The starting design is an 84-residue minibinder set against an acyl-CoA thioesterase from the Bacteroidota/Chlorobiota group. Nothing here rests on binding measurements; every structure and outcome is predicted.

Target: MGVVYHGVYLSYFEVARTEMLRAAGIPYSRLEETGILMPVLEASARYLQPARYDDVLDLKATYCTDHGAVMHIDYVITKGQQVLVTGFTKHTFVNSETWQPVRPPKHFREIVQAVAKDNV

Starting design: QFEILSASPNILRARIRLDGRPYSHEFPNGTTVEELVSQGLEVIEVVVADPNDLRRVHIRISQGDLVDEFDMPLAEFERQLREQ

Predicted complex (target, then binder):
């Protein structure tokens, strides 16, 4: 029963988030090496239309930097101009041993500042 | 099947090639998602089950009036996502 069938797009969201962190210079593996985890606080996917065998889809993930210490990403999945899935994820930073919230890593905060300056 | 087309610190675009099989979920009354697609949108929602316990999540899957809800450990949720 679980999330396997309904979680396929959540899995794509996870890959997109991981690759976005990598592109930003904070690969998730490096965070884990320093004792930081990013557990999910909230995630949602709304399936507007079904996809079929061999479909080619486009995903756009947008990091919304105005959520403070929460990493909020919006997702849209399309087939051509047709929107098939919308969703979002919210993650926070915790210490891997205590599972208590921690301040976002310095490198992450610097990226948030850089993105904010570009959104004038 | 997941190709990065472009990436910046705040926008990523990717292409996904599905292996294409329709998924299904049987709600408690035996109805499948495929039978209900014309009747409403499917939504999956995941939230921390208790704000004081980040290691458990509450999952709600709905379509129209049909709802299935359950809790699970975060580690199990993440394992199931990775296995797709």

The binder's second strand and adjoining loops pair with the target's backbone from D55 to Y63, while its third strand pairs along the target's L41 to Y47. Binder residues F2, I4, L12 and I16 cover the target helix bearing Y12, A16 and E19. The binder's second helix lies near the target's N-terminus. Each step changes the incumbent, the best design so far.

## Step 1: A14L/E45D/D68G

Would A14L/E45D/D68G bind more weakly than the starting design, or more strongly? Much more weakly, the prediction says. In the binder's second strand, L14 keeps its backbone bond to target L59 and reaches target A16, but binder F2 loses the target's Y12 and A16, which suggests crowding. Binder D45 gains a hydrogen bond to target S44, and G68 gives up only a faint contact.

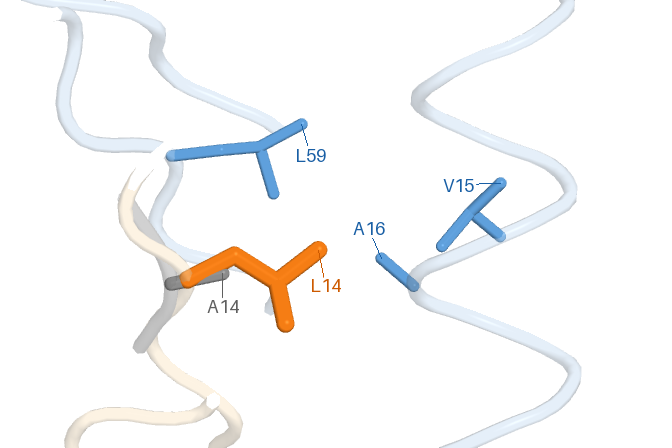
A14L beside target V15, A16 and L59, with the old side chain gray, the new one orange and target residues blue. Here and below, any dashes link polar atoms that lie close in one sampled model; the discussion ignores those that don't recur across predictions.

## Step 2: R13I/L41F/I44T

If R13I/L41F/I44T were made, would binding suffer? Yes, severely: the prediction finds no reliable placement for the binder. Binder I44 had nestled among target H6, L10, A45 and Y47, a largely nonpolar site that threonine may fill poorly. Binder R13 had sat beside target K60, and binder L41 against target R46 and L48, so the blame cannot be assigned.

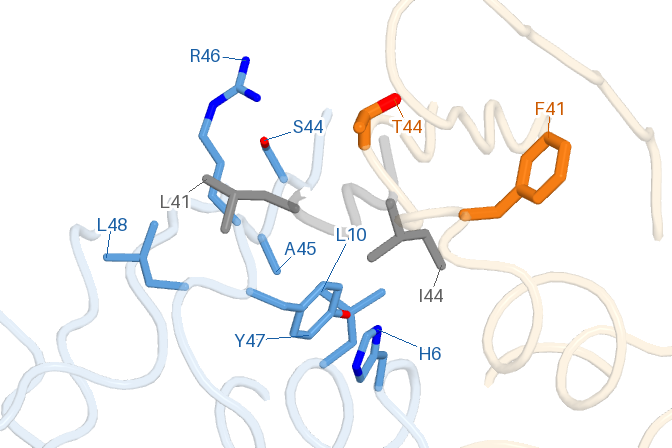
I44T and L41F with target H6, L10 and S44 through L48.

## Step 3: V47I/D68A/L81A

Should V47I/D68A/L81A count as a downgrade? Yes, a steep predicted one. In the binder's second helix, L81 had rested on target G7 and L10; alanine only grazes target S11, and nearby binder Q80 and Q84 lose contacts too. Lost nonpolar coverage is a plausible cause, since binder I47 still meets target E42 and position 68 contributed little.

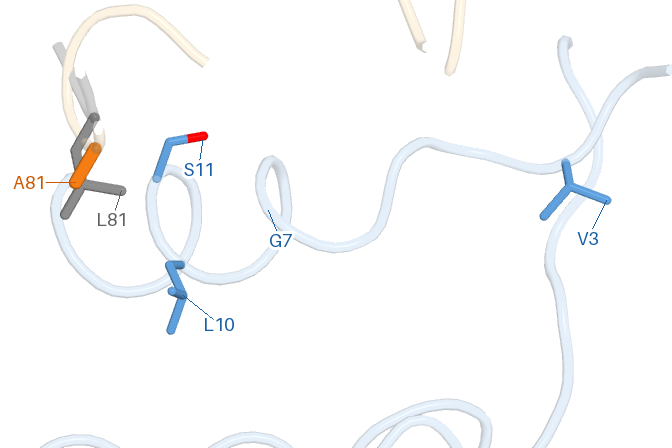
L81A near target V3, G7, L10 and S11.

## Step 4: R13I/H25Y/E34D

Does binding get worse or better with R13I/H25Y/E34D? Better, by prediction, and this variant becomes the incumbent. Isoleucine at binder 13 removes a positive charge beside target K60, possibly easing repulsion. Binder loop residue 25 trades target H6 for Y5, helix residue D34 gains a hydrogen bond to target Y53, and binder E35 now reaches target V8 and Y47. No single change can claim the gain, and R13I was also present in step 2.

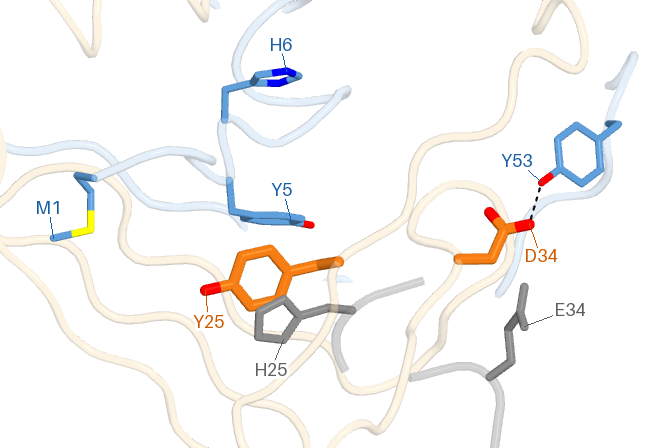
H25Y and E34D with target M1, Y5, H6 and Y53.

## Step 5: L36D/L41P/R55Q

Would L36D/L41P/R55Q bind more weakly than the incumbent, or more strongly? Probably neither; they are predicted to be roughly equal, and the incumbent stays. Binder D36 loses target Y53, while Q55 still lies against target W99. Proline at binder 41 drops the backbone bond to target Y47, but binder E42 takes it over, perhaps compensating.

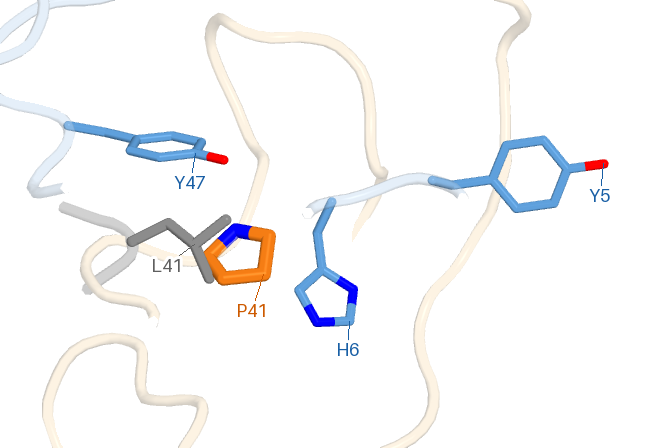
L41P beside target Y5, H6 and Y47.

## Step 6: I13D/Y25A/E42T

Would making I13D/Y25A/E42T hurt binding? Yes, badly, by prediction, with no dependable arrangement of the complex. The changes remove binder Y25's ring from target Y5 and binder E42's salt bridge to target R46. Aspartate at binder 13 might complement target K60, but it generally favors strands less than isoleucine does. The effects cannot be separated.

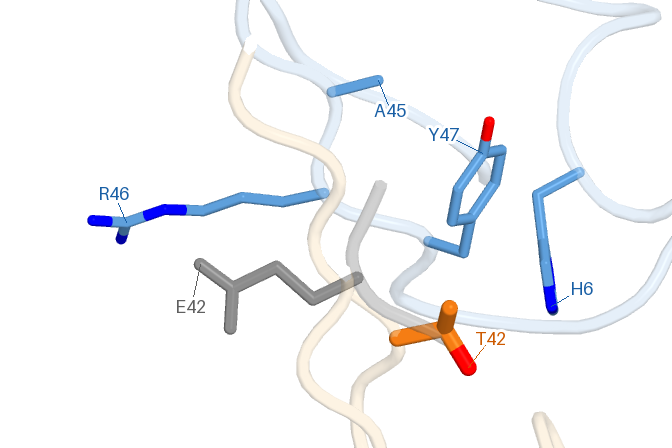
E42T with target H6, A45, R46 and Y47.

## Step 7: I11V/G40S/E78A

Is I11V/G40S/E78A a downgrade from the incumbent? Yes, a predicted downgrade. Binder V11 still meets target K60, and position 78 has no lasting contact either way. Serine at binder 40 loses glycine's backbone bond to target Y47, and neighboring Q39 lets go of target L48. This loop may need glycine's flexibility.

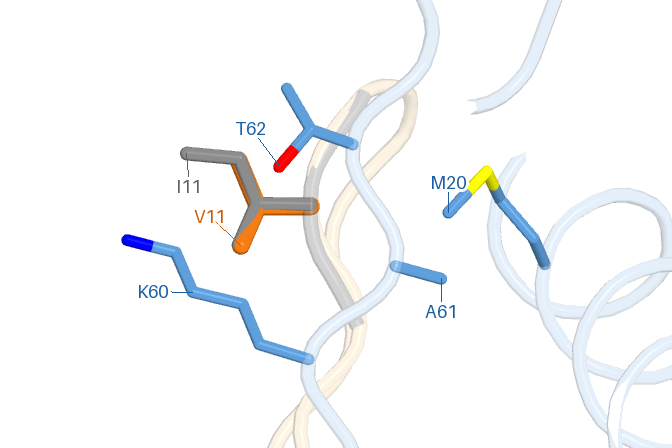
I11V near target M20, K60, A61 and T62.

## Step 8: G40T/M72Y/E78L

Does G40T/M72Y/E78L make binding worse or better? Far worse, in the model. Binder T40 also loses the backbone bond to target Y47, and its branched side chain may constrain the loop further. Tyrosine at binder 72 gives up methionine's contact with target V4, while L78 stays off the interface.

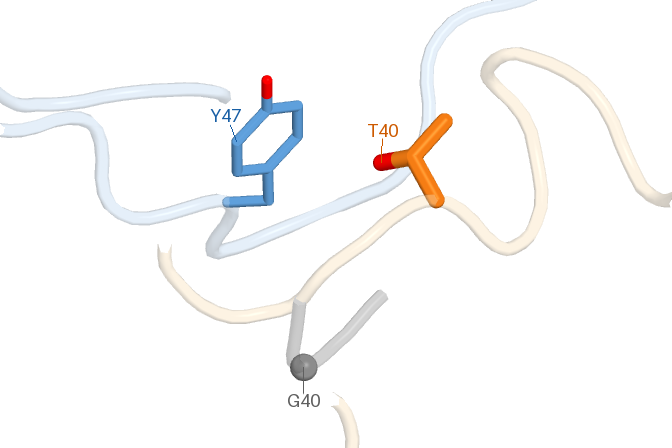
G40T beside target Y47, with the old binder laid onto the new pose.

## Step 9: L12N/Y23M/G40L

Would L12N/Y23M/G40L weaken or strengthen binding? It is predicted to weaken it greatly. Binder N12 keeps target M20 and the backbone bond to A61 but loses A16 and E19; a polar amide probably covers this helix less well than leucine. Binder loop residue 23 moves from target V8 to Y9 and A51, and replacing G40 again costs the bond to target Y47.

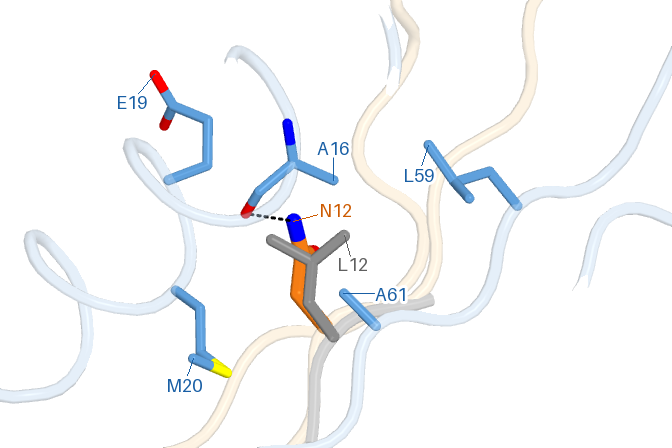
L12N among target A16, E19, M20, L59 and A61.

## Step 10: F2L/A14L/L41K

If F2L/A14L/L41K were made, would binding suffer? Yes, heavily, according to the prediction. As in step 1, binder L14 reaches target A16 while position 2 loses it, though here F2's ring is also gone. Binder K41 only brushes target Y47 and L48, giving up its backbone bond. Both paired regions are disturbed at once.

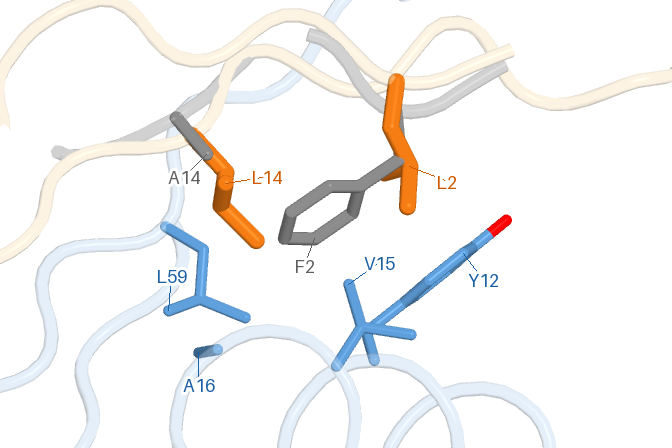
A14L and F2L against target Y12, V15, A16 and L59.

## Step 11: A14R/I16P/Q80R

Should A14R/I16P/Q80R be considered a downgrade? Yes, a major predicted one, with no trustworthy binding position. Binder I16 had contacted target Y12 and L59 and bonded to the backbone of L57; proline lacks the amide hydrogen used in strand pairing. R14 adds bulk and charge to the same strand, and R80 replaces a glutamine that touched target V4. Any could contribute.

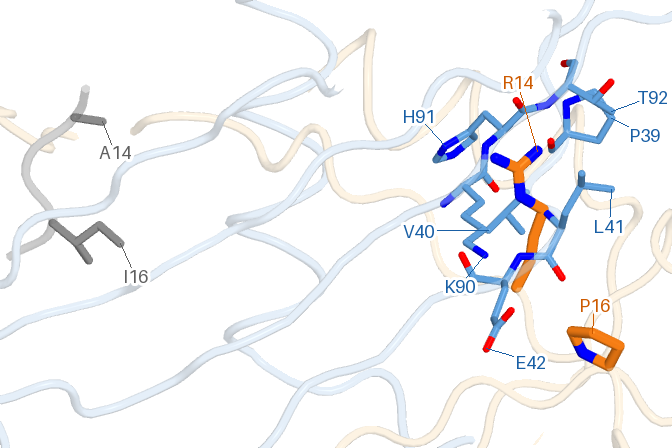
I16P and A14R, with the variant laid onto the earlier design's pose and target P39 through E42 and K90 through T92 drawn.

## Step 12: L18M/F70K/Q84A

Does binding get worse or better with L18M/F70K/Q84A? Worse, the model suggests. Binder M18 keeps target Y12, D55 and L57 but loses a backbone bond to D54. Terminal A84 trades target H6 and S11 for V4. Binder K70 touches target M1, though losing phenylalanine might unsettle the binder's own fold.

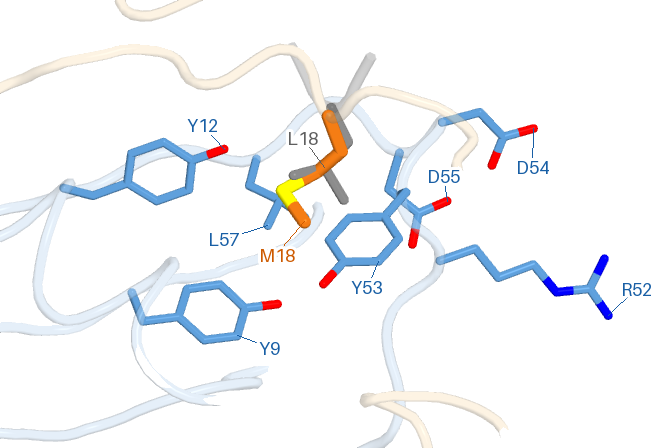
L18M with target Y9, Y12, R52 through D55 and L57.

## Step 13: I11E/L18I/E42R

Would I11E/L18I/E42R bind more weakly or more strongly? Probably neither; the prediction is about level, so the incumbent stays. Binder E11 gains a salt bridge to target K60, while R42 loses one to target R46 but pairs with Y47. Binder I18 keeps its backbone bonds yet loses target Y12. Gains and losses may cancel.

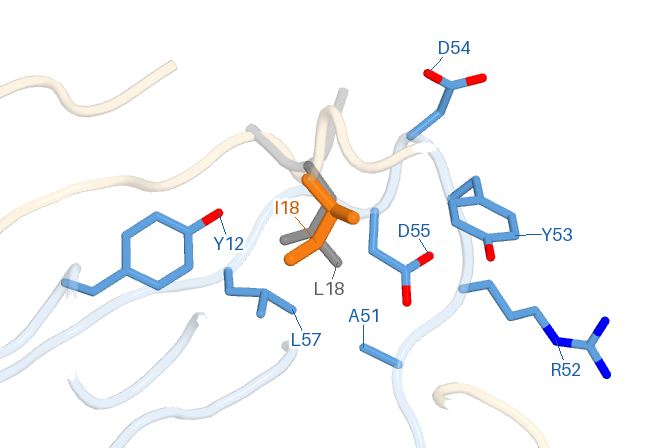
L18I with target Y12, A51 through D55 and L57.

## Step 14: A14I/R21D/L36I

Would binding suffer under A14I/R21D/L36I? Yes, it is predicted to decline. Binder I14 contacts target A16 and L59, but binder F2 loses target Y12 and A16, and binder I4 loses target E19. Bulk at 14 again seems to displace its neighbors. Binder I36 also leaves target Y53, while loop position 21 remains marginal.

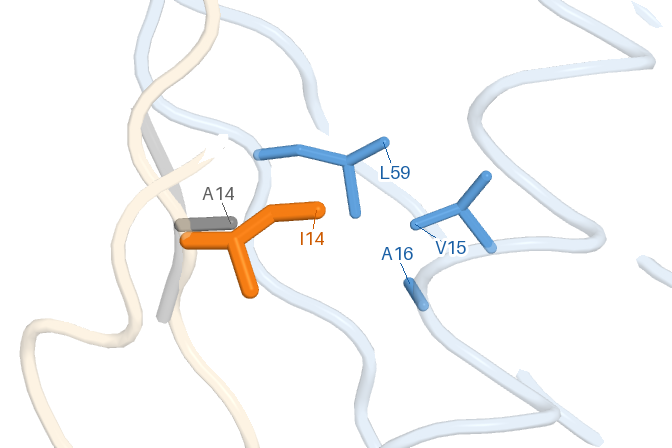
A14I beside target V15, A16 and L59.

## Step 15: I16T/E42S/V47N

Is I16T/E42S/V47N a downgrade? No, essentially a lateral move in the prediction, and it is not kept. Binder T16 loses target L59 but retains Y12 and the backbone bond to L57, perhaps because threonine shares isoleucine's strand-friendly branching. Binder S42 trades the salt bridge for pairing with target Y47, N47 stays peripheral, and binder R17 gains a salt bridge to target D54.

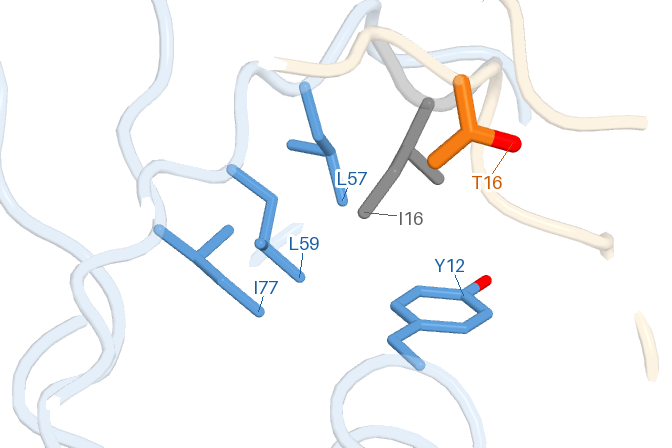
I16T among target Y12, L57, L59 and I77.

## Step 16: V43I/L74V/Q80R

Does V43I/L74V/Q80R leave binding worse or better? Worse, by prediction. Binder V43 had contacted target Y5 and Y47 and paired with A45; isoleucine meets R46 instead, suggesting that the third strand shifts. In the binder's second helix, V74 keeps target P39 and W99, whereas R80 loses target V4.

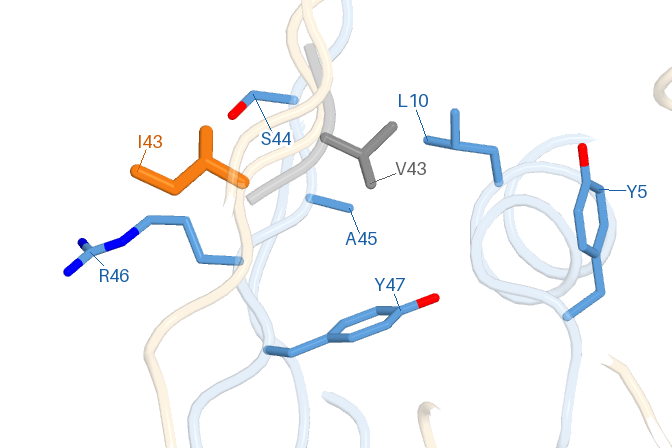
V43I with target Y5, L10 and S44 through Y47.

## Step 17: V46F/R55I/Q84H

Would V46F/R55I/Q84H bind more weakly than the incumbent, or more strongly? More strongly, the model predicts, and it takes over. Binder F46 lies across target E42 and S44, where valine met V40 and E42. Binder I55 offers target W99 a wholly nonpolar partner, which may suit its ring. H84 loses the hydrogen bond to target H6. The contacts do not show which change brings the gain.

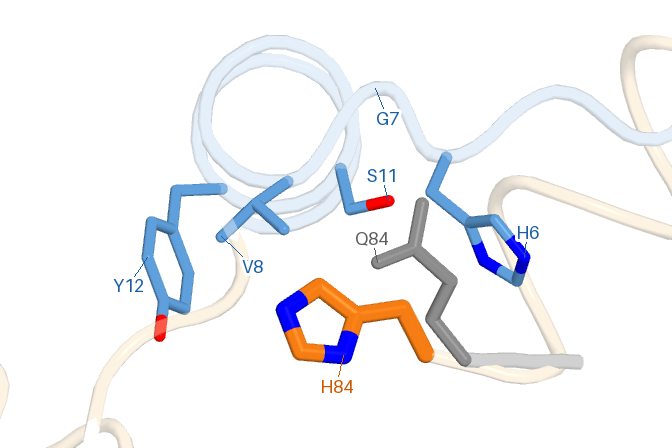
Q84H near target H6, G7, V8, S11 and Y12.

## What the target wants

The best design carries R13I/H25Y/E34D/V46F/R55I/Q84H. It is predicted to bind far better than the start, with a confidently modelled interface.

Final design: QFEILSASPNILIARIRLDGRPYSYEFPNGTTVDELVSQGLEVIEFVVADPNDLIRVHIRISQGDLVDEFDMPLAEFERQLREH

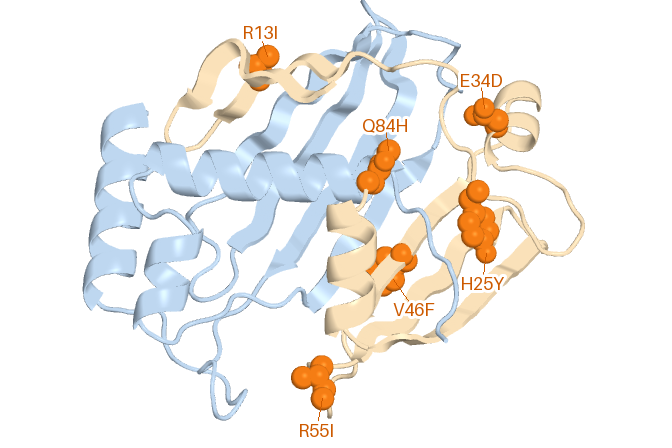
The whole final complex, with the target pale blue, the binder pale orange and side chains that differ from the start as orange spheres.

The predictions favor a binder that pairs with both target strands. Binder N10, L12, A14, I16 and L18 follow the target from Y63 to D55. Binder V43, E45, V47 and A49 follow it from Y47 to L41, a register shifted by one residue from the start.

Nonpolar side chains cover the surfaces alongside: binder F2 and L12 on the target helix around A16, I16 and L18 at target Y12, F77 and L81 at target L10, and L54, I55 and L74 at target W99. Binder R15 and E42 form salt bridges with target D58 and R46, although the latter appears dispensable. The favored design also has an uncharged residue at binder 13, beside target K60, and an aromatic one at 46.

Because changes always come in groups, the cautions are inferences. The predictions favor keeping binder 14 small and 40 as glycine, and avoiding proline at 16, polar replacements at 12 and 44, and a shortened side chain at 81.